# Reading a nanobody interface on Hydra acylphosphatase

Our target is acylphosphatase from Hydra vulgaris: MASPGYNVTVFFEVFGKVQNVFFRKYTQKNARILGLTGWVMNTKENTVVGVIQGNEESVNKMKQWLTNEGSPKSKIEKCLFREEIASSFNTFDIRK

Our starting binder is a nanobody: EVQLVESGGGLVQAGGSLRLSCVASGITVDDSLLAWYRQPPGNERDWVATIFREAIFYADSVKGRFTVSRDNAKNTLYLQMNSLEPEDTATYYCWDYGESIWGQGTLVTVSS

Predicted starting complex, target first:
């Protein structure tokens, strides 16, 4: 049940064995299941970055997944979050 | 080759303002995930702000005083710094997350 509050927008960066392990695809899948919008992409320093937006409960669930689980073959060492209220996206995409 | 070149730093009195520029080549500022970081003398780099399209994220220490903007025609990212304090003294860098590249930095010194 969505709260009538506000959308939370979170930038994330995930460190570890997170590229070439389907991390972006699993991120997109989980974001869509949770009703989140935003995007995800790889960086040349072998991290995964992105933005998620949605209600606070769903964003918190996604933060826990990004920090503690990730894709099946990933090994997450660290995850950084930066938070803002009031921006919007229409979809959740993988960026190149 | 991606390059980021910062400029606009200098000496300014507390309470003053400066606008920093980051001219990009090899990427477009309107479709890149970019950030400003700063490195105070003798300290590690601190995050200042991140921008992607309309989404802008600020460190708590600079909210309400600093504003990030872009000029797409000049392929330039800006950091407008107002109400400067001595604690804002640092070398300021722009950063491109996708290419994982820094600029050379521009020094801002805020005197009391």
């Amino acid at each position: 049940m969505a709260s009538p509050g506000y959308n939370v927008t979170v930038f994330f960066e995930v460190f570890g064995k997170v590229q070439n392990v389907f991390f972006r695809k699993y991120t997109q899948k989980n974001a869509r299941i949770l009703g989140l919008t935003g995007w995800v992409m790889n960086t040349k320093e072998n991290t995964v970055v992105g933005v998620i937006q949605g209600n606070e409960e769903s964003v918190n669930k996604m933060k826990q997944w990004l920090t503690n689980e990730g894709s099946p073959k990933s090994k997450i060492e660290k995850c950084l979050f930066r938070e803002e209220i009031a921006s919007s996206f229409n979809t959740f995409d993988i960026r190149k | 080759e991606v390059q980021l070149v910062e400029s606009g730093g200098g000496l300014v009195q507390a309470g003053g303002s400066l606008r920093l520029s980051c001219v990009a080549s090899g990427i477009t500022v309107d479709d890149s995930l970019l950030a400003w970081y700063r490195q105070p003398p003798g300290n590690e780099r601190d995050w200042v702000a991140t921008i992607f399209r309309e989404a802008i994220f600020y460190a708590d220490s600079v909210k309400g005083r600093f504003t990030v903007s872009r000029d797409n025609a000049k392929n330039t990212l800006y950091l407008q710094m107002n109400s400067l304090e001595p604690e804002d003294t640092a070398t300021y860098y722009c950063w491109d997350y996708g290419e994982s590249i820094w600029g050379q930095g521009t020094l801002v010194t805020v005197s009391s």

The site is mostly β-strand, with hydrophobic Phe11, Trp39, Met41 and Val49 and charged Arg82, Glu84 and Arg95. Loops supply Lys44, Glu45 and Phe89. Numbering runs sequentially along each chain, without an antibody scheme.

Every structure and binding outcome here is computed rather than measured. A script picks the edits, all in the binder, and we compare each mutant with the best design so far, the reference.

## 1. Phe52→Tyr and Ala55→Asp

When we model Phe52→Tyr with Ala55→Asp, the complex is destabilized. In the reference, Phe52 in CDR2 rests against the target's Trp39, Phe89 and Arg95, while Ala55 grazes Glu84, Ser87 and Phe89. The mutant has no reliable pose. A hydroxyl among aromatic rings or an acid near Glu84 could be responsible.

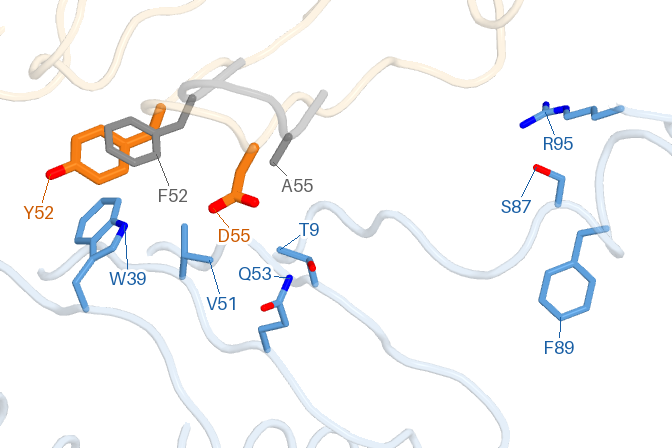
Phe52→Tyr and Ala55→Asp near Trp39, Phe89 and Arg95, with old side chains gray, new ones orange and target residues blue. Dashes in these pictures mark polar contacts in a single prediction; the text goes by what most predictions agree on, which may be fewer bonds.

## 2. Leu33→Phe and Phe57→Trp

The binder with Leu33→Phe and Phe57→Trp is a weaker predicted hit. Leu33 in CDR1 meets the target's Phe11, Trp39 and Val49, and Phe57 in CDR2 spans Thr9 to Phe11 and Arg82 to Glu84. Both replacements are bulkier and may crowd the strands, though no dependable pose emerges to show this.

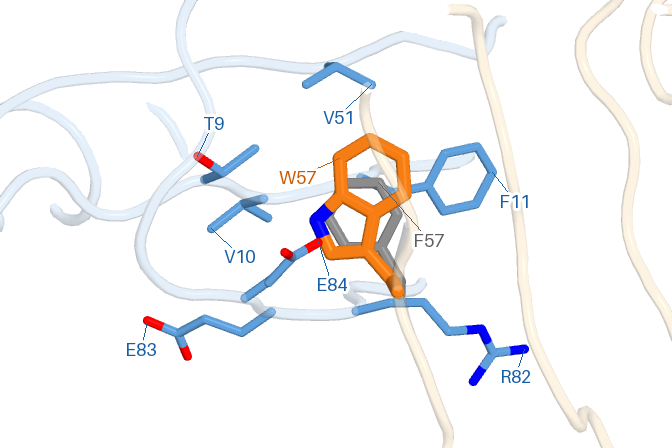
Phe57→Trp overlaid on the reference pose, near Thr9, Phe11, Arg82 and Glu84.

## 3. Leu33→Ala

After Leu33→Ala, predicted affinity improves greatly. Alanine gives up leucine's hydrophobic contacts and only brushes the target's Met41, but the binder's Thr50 now reaches Phe11. The smaller side chain probably lets the surfaces settle together differently, so a residue that makes contacts can still be in the way. This mutant becomes the reference.

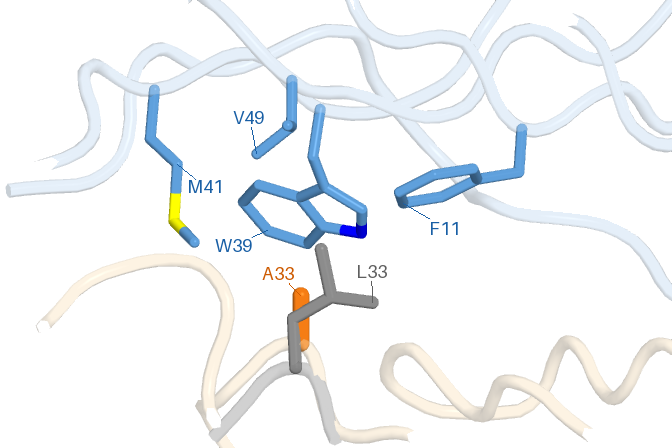
Leu33→Ala beside Phe11, Trp39, Met41 and Val49.

## 4. Tyr97→Met and Gly98→Pro

With Tyr97→Met and Gly98→Pro in CDR3, the model puts the binder far behind the reference. Tyr97 lies on the target's Phe11 and Val49, and Gly98 makes a backbone-to-backbone hydrogen bond with Lys44. Methionine lacks the flat ring, while proline restricts the backbone and has no amide hydrogen. Either could explain why the pose becomes uncertain.

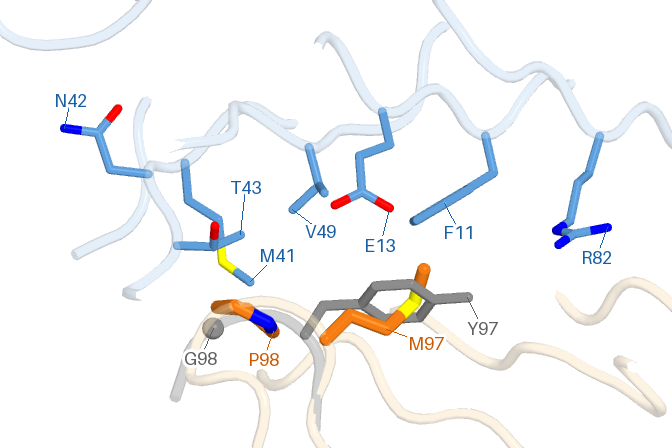
Tyr97→Met and Gly98→Pro overlaid on the reference pose, near Phe11, Met41 and Val49.

## 5. Ala33→Gly and Ala55→Pro

Modeling Ala33→Gly with Ala55→Pro strongly destabilizes the complex. Both alanines touch the target only lightly, Ala33 at Met41 and Ala55 at Thr9, Val51 and Phe89. Such small contacts hardly explain the loss of a convincing pose. Glycine may loosen CDR1, or proline may distort CDR2.

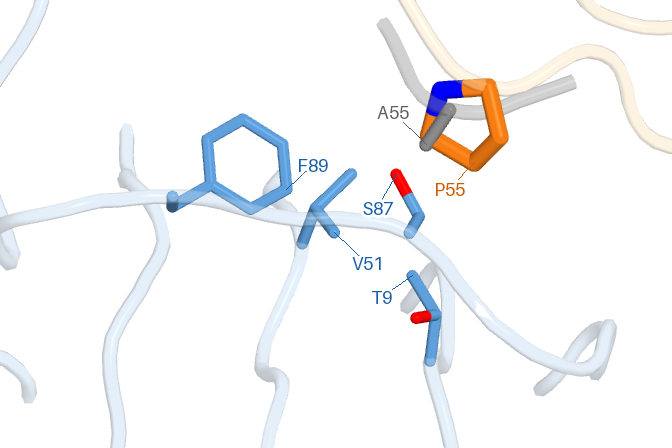
Ala55→Pro near Thr9, Val51, Ser87 and Phe89.

## 6. Ala55→Ser and Phe57→Tyr

Ala55→Ser with Phe57→Tyr gives a much weaker predicted hit, with no trustworthy pose. Each edit adds a hydroxyl, one near the target's Val51 and Phe89, the other on the ring lying between Phe11 and Glu84. Burying a hydroxyl without a partner is costly, which may be what happens at either position.

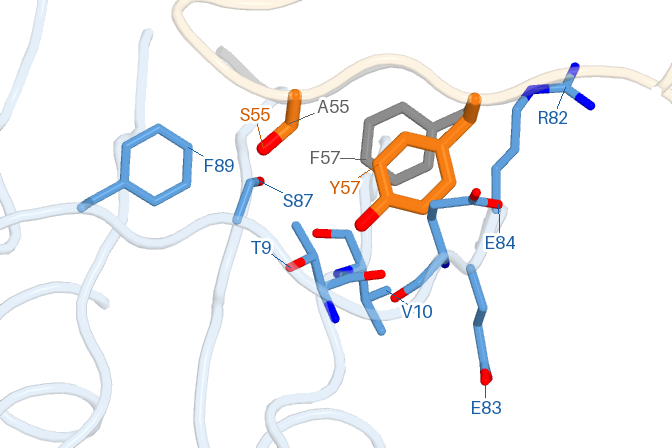
Ala55→Ser and Phe57→Tyr overlaid on the reference pose, near Thr9, Arg82, Glu84 and Phe89.

## 7. Ser100→Lys

After Ser100→Lys, predicted affinity falls sharply. Ser100 in CDR3 tucks against the target's Lys44 and Glu45 and hydrogen-bonds to the Glu45 backbone. You might expect lysine to pair with that glutamate, but the model cannot place the mutant securely. The long chain probably fits poorly and brings a positive charge near Lys44.

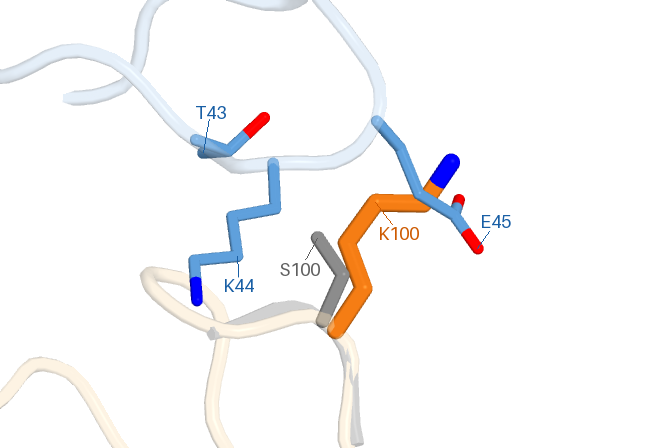
Ser100→Lys overlaid on the reference pose, beside Thr43, Lys44 and Glu45.

## 8. Asp31→Gly and Tyr97→Ser

With Asp31→Gly and Tyr97→Ser, the binder is expected to underperform the reference badly. One edit removes CDR1's salt bridge to the target's Arg95, and the other removes the ring covering Phe11 and Val49. No clear pose remains, and we cannot separate the two losses.

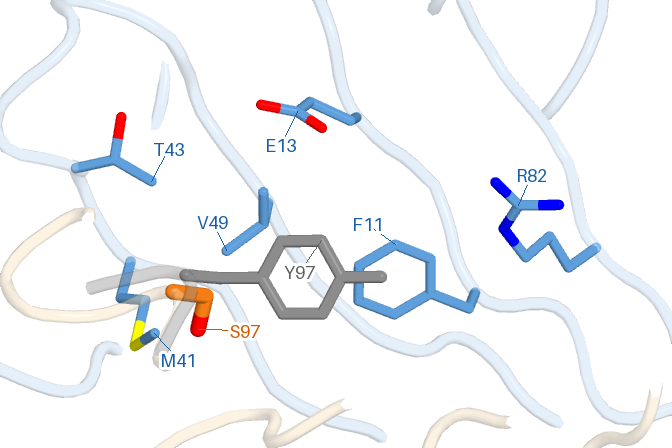
Tyr97→Ser overlaid on the reference pose, near Phe11, Glu13 and Val49.

## 9. Phe52→Leu and Gly98→Arg

When we model Phe52→Leu with Gly98→Arg, the complex is stabilized. Position 52 trades the target's Gly50 and Val51 for Phe11, staying on Trp39. Arg98 keeps the backbone bond to Lys44, lies against Met41 and hydrogen-bonds to the Lys96 backbone, a plausible use of its long stem and polar tip. The binder's framework Lys63 also gains a salt bridge to Glu84. Either edit may contribute, and both enter the reference.

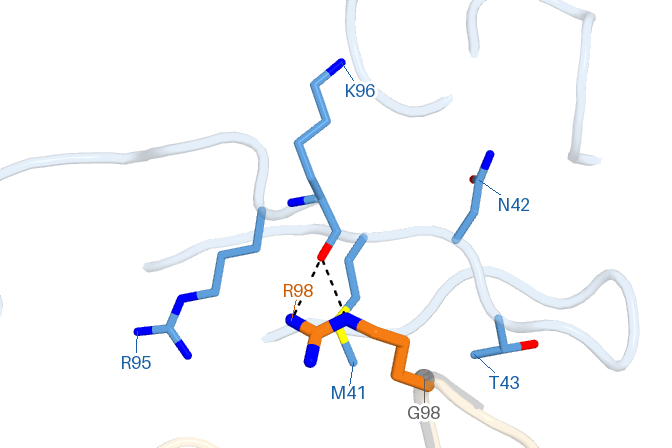
Gly98→Arg near Met41, Arg95 and Lys96.

## 10. Glu54→Gln

The binder with Glu54→Gln is a weaker predicted hit. Glu54 in CDR2 forms a salt bridge with the target's Arg95, hydrogen-bonds to Trp39 and, through its backbone, to Ser87, and leans on Phe89. Glutamine is almost the same shape yet holds no lasting contact, suggesting that the charge anchors this residue.

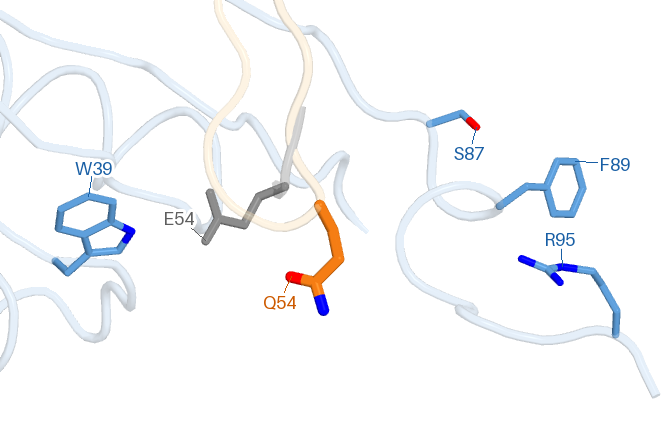
Glu54→Gln among Trp39, Ser87, Phe89 and Arg95.

## 11. Ile56→Leu and Tyr97→Asn

After Ile56→Leu and Tyr97→Asn, predicted affinity is greatly reduced and the pose is unresolved. Ile56 in CDR2 merely skims the target's Glu84, whereas Tyr97 now covers Phe11, Glu13 and Val49. Losing the ring is the likelier cause, although tyrosine is never replaced alone.

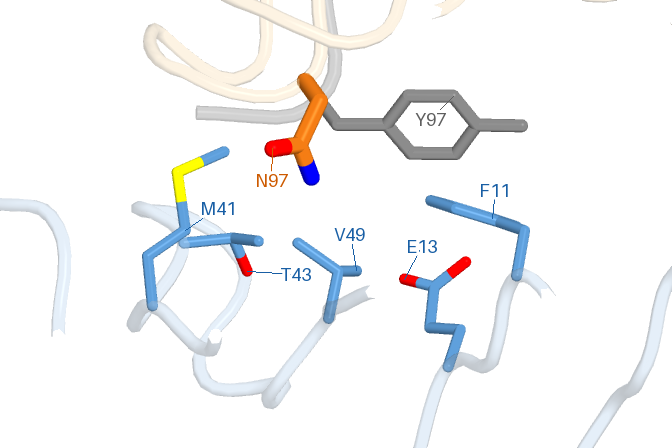
Tyr97→Asn overlaid on the reference pose, near Phe11, Glu13 and Val49.

## 12. Ser100→Lys

With Ser100→Lys in the current reference, the binder is predicted to fall far behind. Serine here hydrogen-bonds to the backbone of both Lys44 and Glu45 on the target. Lysine again leaves no credible pose, supporting the idea that this loop needs a compact partner.

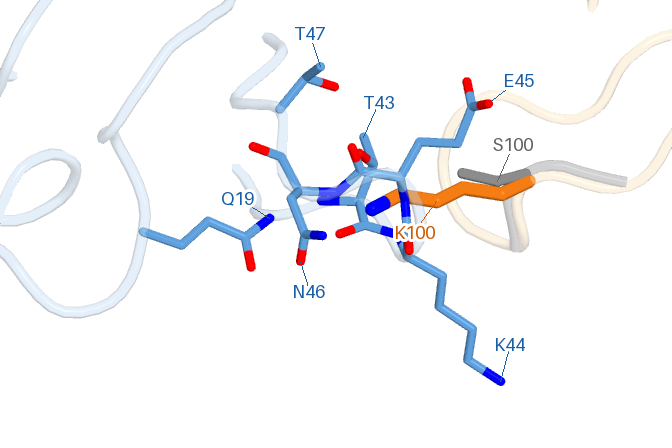
Ser100→Lys overlaid on the reference pose, near Lys44, Glu45 and Asn46.

## 13. Phe57→Tyr and Tyr58→Phe

Modeling Phe57→Tyr with Tyr58→Phe destabilizes the complex severely, leaving its geometry uncertain. Tyr58 scarcely reaches the target's Glu84, while Phe57 sits against Thr9, Phe11 and Arg82 to Glu84. Both mutants carrying Tyr57 fare very poorly, which casts suspicion on its hydroxyl without isolating it.

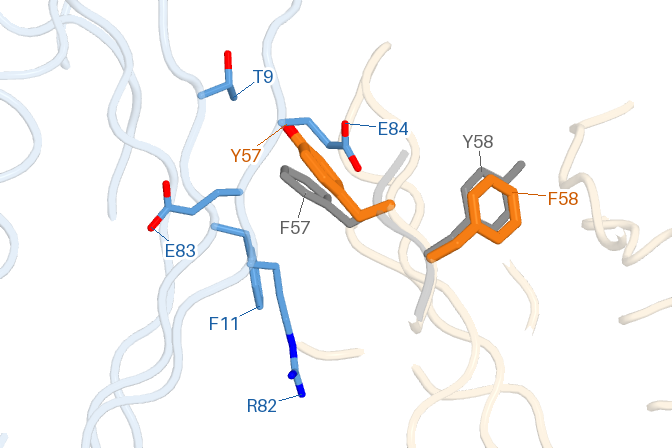
Phe57→Tyr and Tyr58→Phe overlaid on the reference pose, near Phe11, Arg82 and Glu84.

## 14. Thr50→Val and Leu52→Ile

Thr50→Val with Leu52→Ile makes a far weaker predicted hit. Yet Val50 still meets the target's Phe11, and Ile52 keeps Phe11 and Trp39 while adding Val51. The contacts do not explain the drop. Threonine's hydroxyl or leucine's branching may matter to the shape of CDR2.

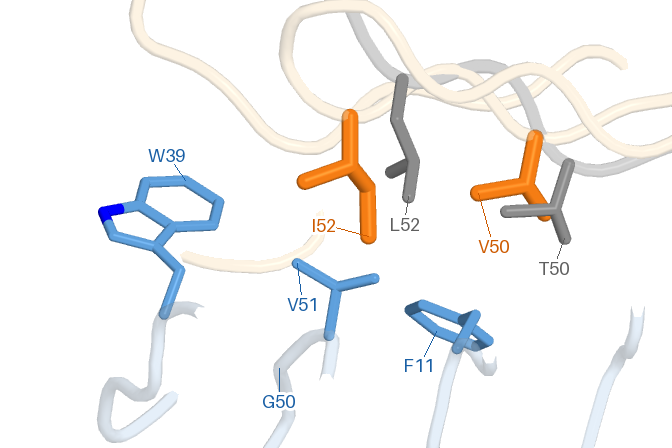
Thr50→Val and Leu52→Ile beside Phe11, Trp39 and Val51.

## 15. Ile56→Asn and Tyr58→Trp

After Ile56→Asn and Tyr58→Trp, predicted affinity improves. Both CDR2 positions only graze the target's Glu84, before and after, so direct contacts offer no explanation. An effect on the binder's own conformation is possible. We carry both edits into the reference.

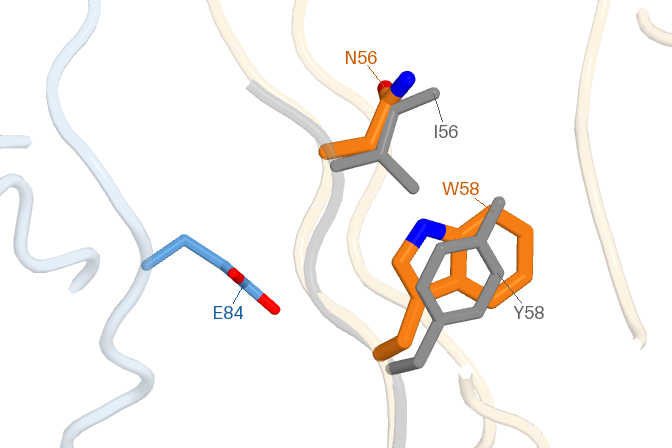
Ile56→Asn and Tyr58→Trp near Glu84.

## 16. Trp95→Asn and Glu99→Thr

With Trp95→Asn and Glu99→Thr, the binder is expected to trail the reference by a wide margin. In CDR3, Trp95 presses on the target's Glu45 and Glu99 forms a salt bridge with Lys44. The mutant has no settled pose, plausibly because it gives up both holds on that loop.

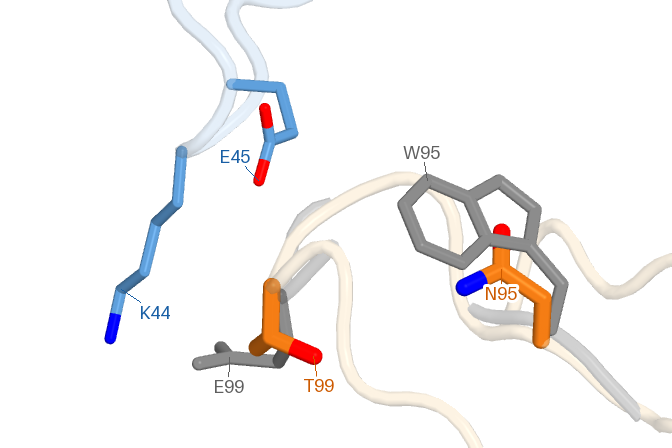
Trp95→Asn and Glu99→Thr overlaid on the reference pose, beside Lys44 and Glu45.

## 17. Trp95→Gln

When we model Trp95→Gln, the complex is destabilized. Tryptophan offers the target's Glu45 a broad surface, whereas glutamine makes no persistent contact. With Glu99 intact, this suggests that the large ring contributes in its own right.

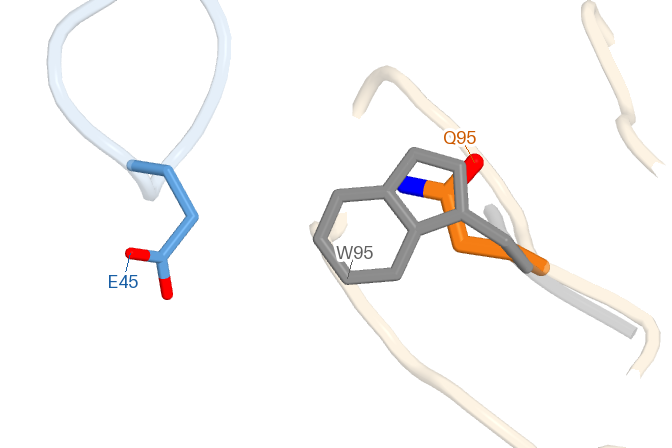
Trp95→Gln beside Glu45.

## What this target wants

The best design overall is mutant 15: EVQLVESGGGLVQAGGSLRLSCVASGITVDDSALAWYRQPPGNERDWVATILREANFWADSVKGRFTVSRDNAKNTLYLQMNSLEPEDTATYYCWDYRESIWGQGTLVTVSS

It carries Leu33→Ala, Phe52→Leu, Ile56→Asn, Tyr58→Trp and Gly98→Arg. Its modeled interface is confident, and it is predicted to bind far better than the start.

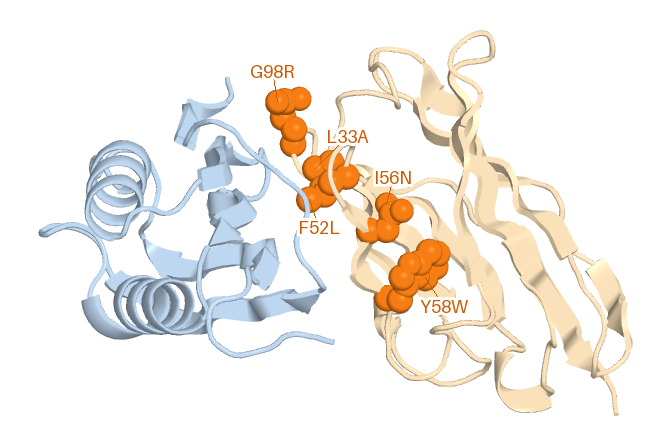
The final complex, with the target pale blue, the binder pale orange and side chains that differ from the start as orange spheres.

Over the strands, the predictions favor a small alanine at binder position 33, with Thr50, Leu52, Phe57 and Tyr97 gathered around the target's Phe11, and framework Trp47 on Arg82. They favor complementary charges, with the binder's Glu54 facing Arg95, Glu99 facing Lys44 and Lys63 facing Glu84. At the target's Lys44–Glu45 loop, they favor a large ring at binder position 95, a backbone bond from Arg98 and a compact hydrogen-bonding serine at 100. Asn56 and Trp58 help as a pair, for unclear reasons.

The clearest things to avoid are leucine's bulk at 33, a neutral amide at 54, glutamine at 95 and lysine at 100. Paired edits also caution against replacing Ala55, Phe57 or Tyr97, and against assuming that conservative swaps at 50 and 52 are harmless.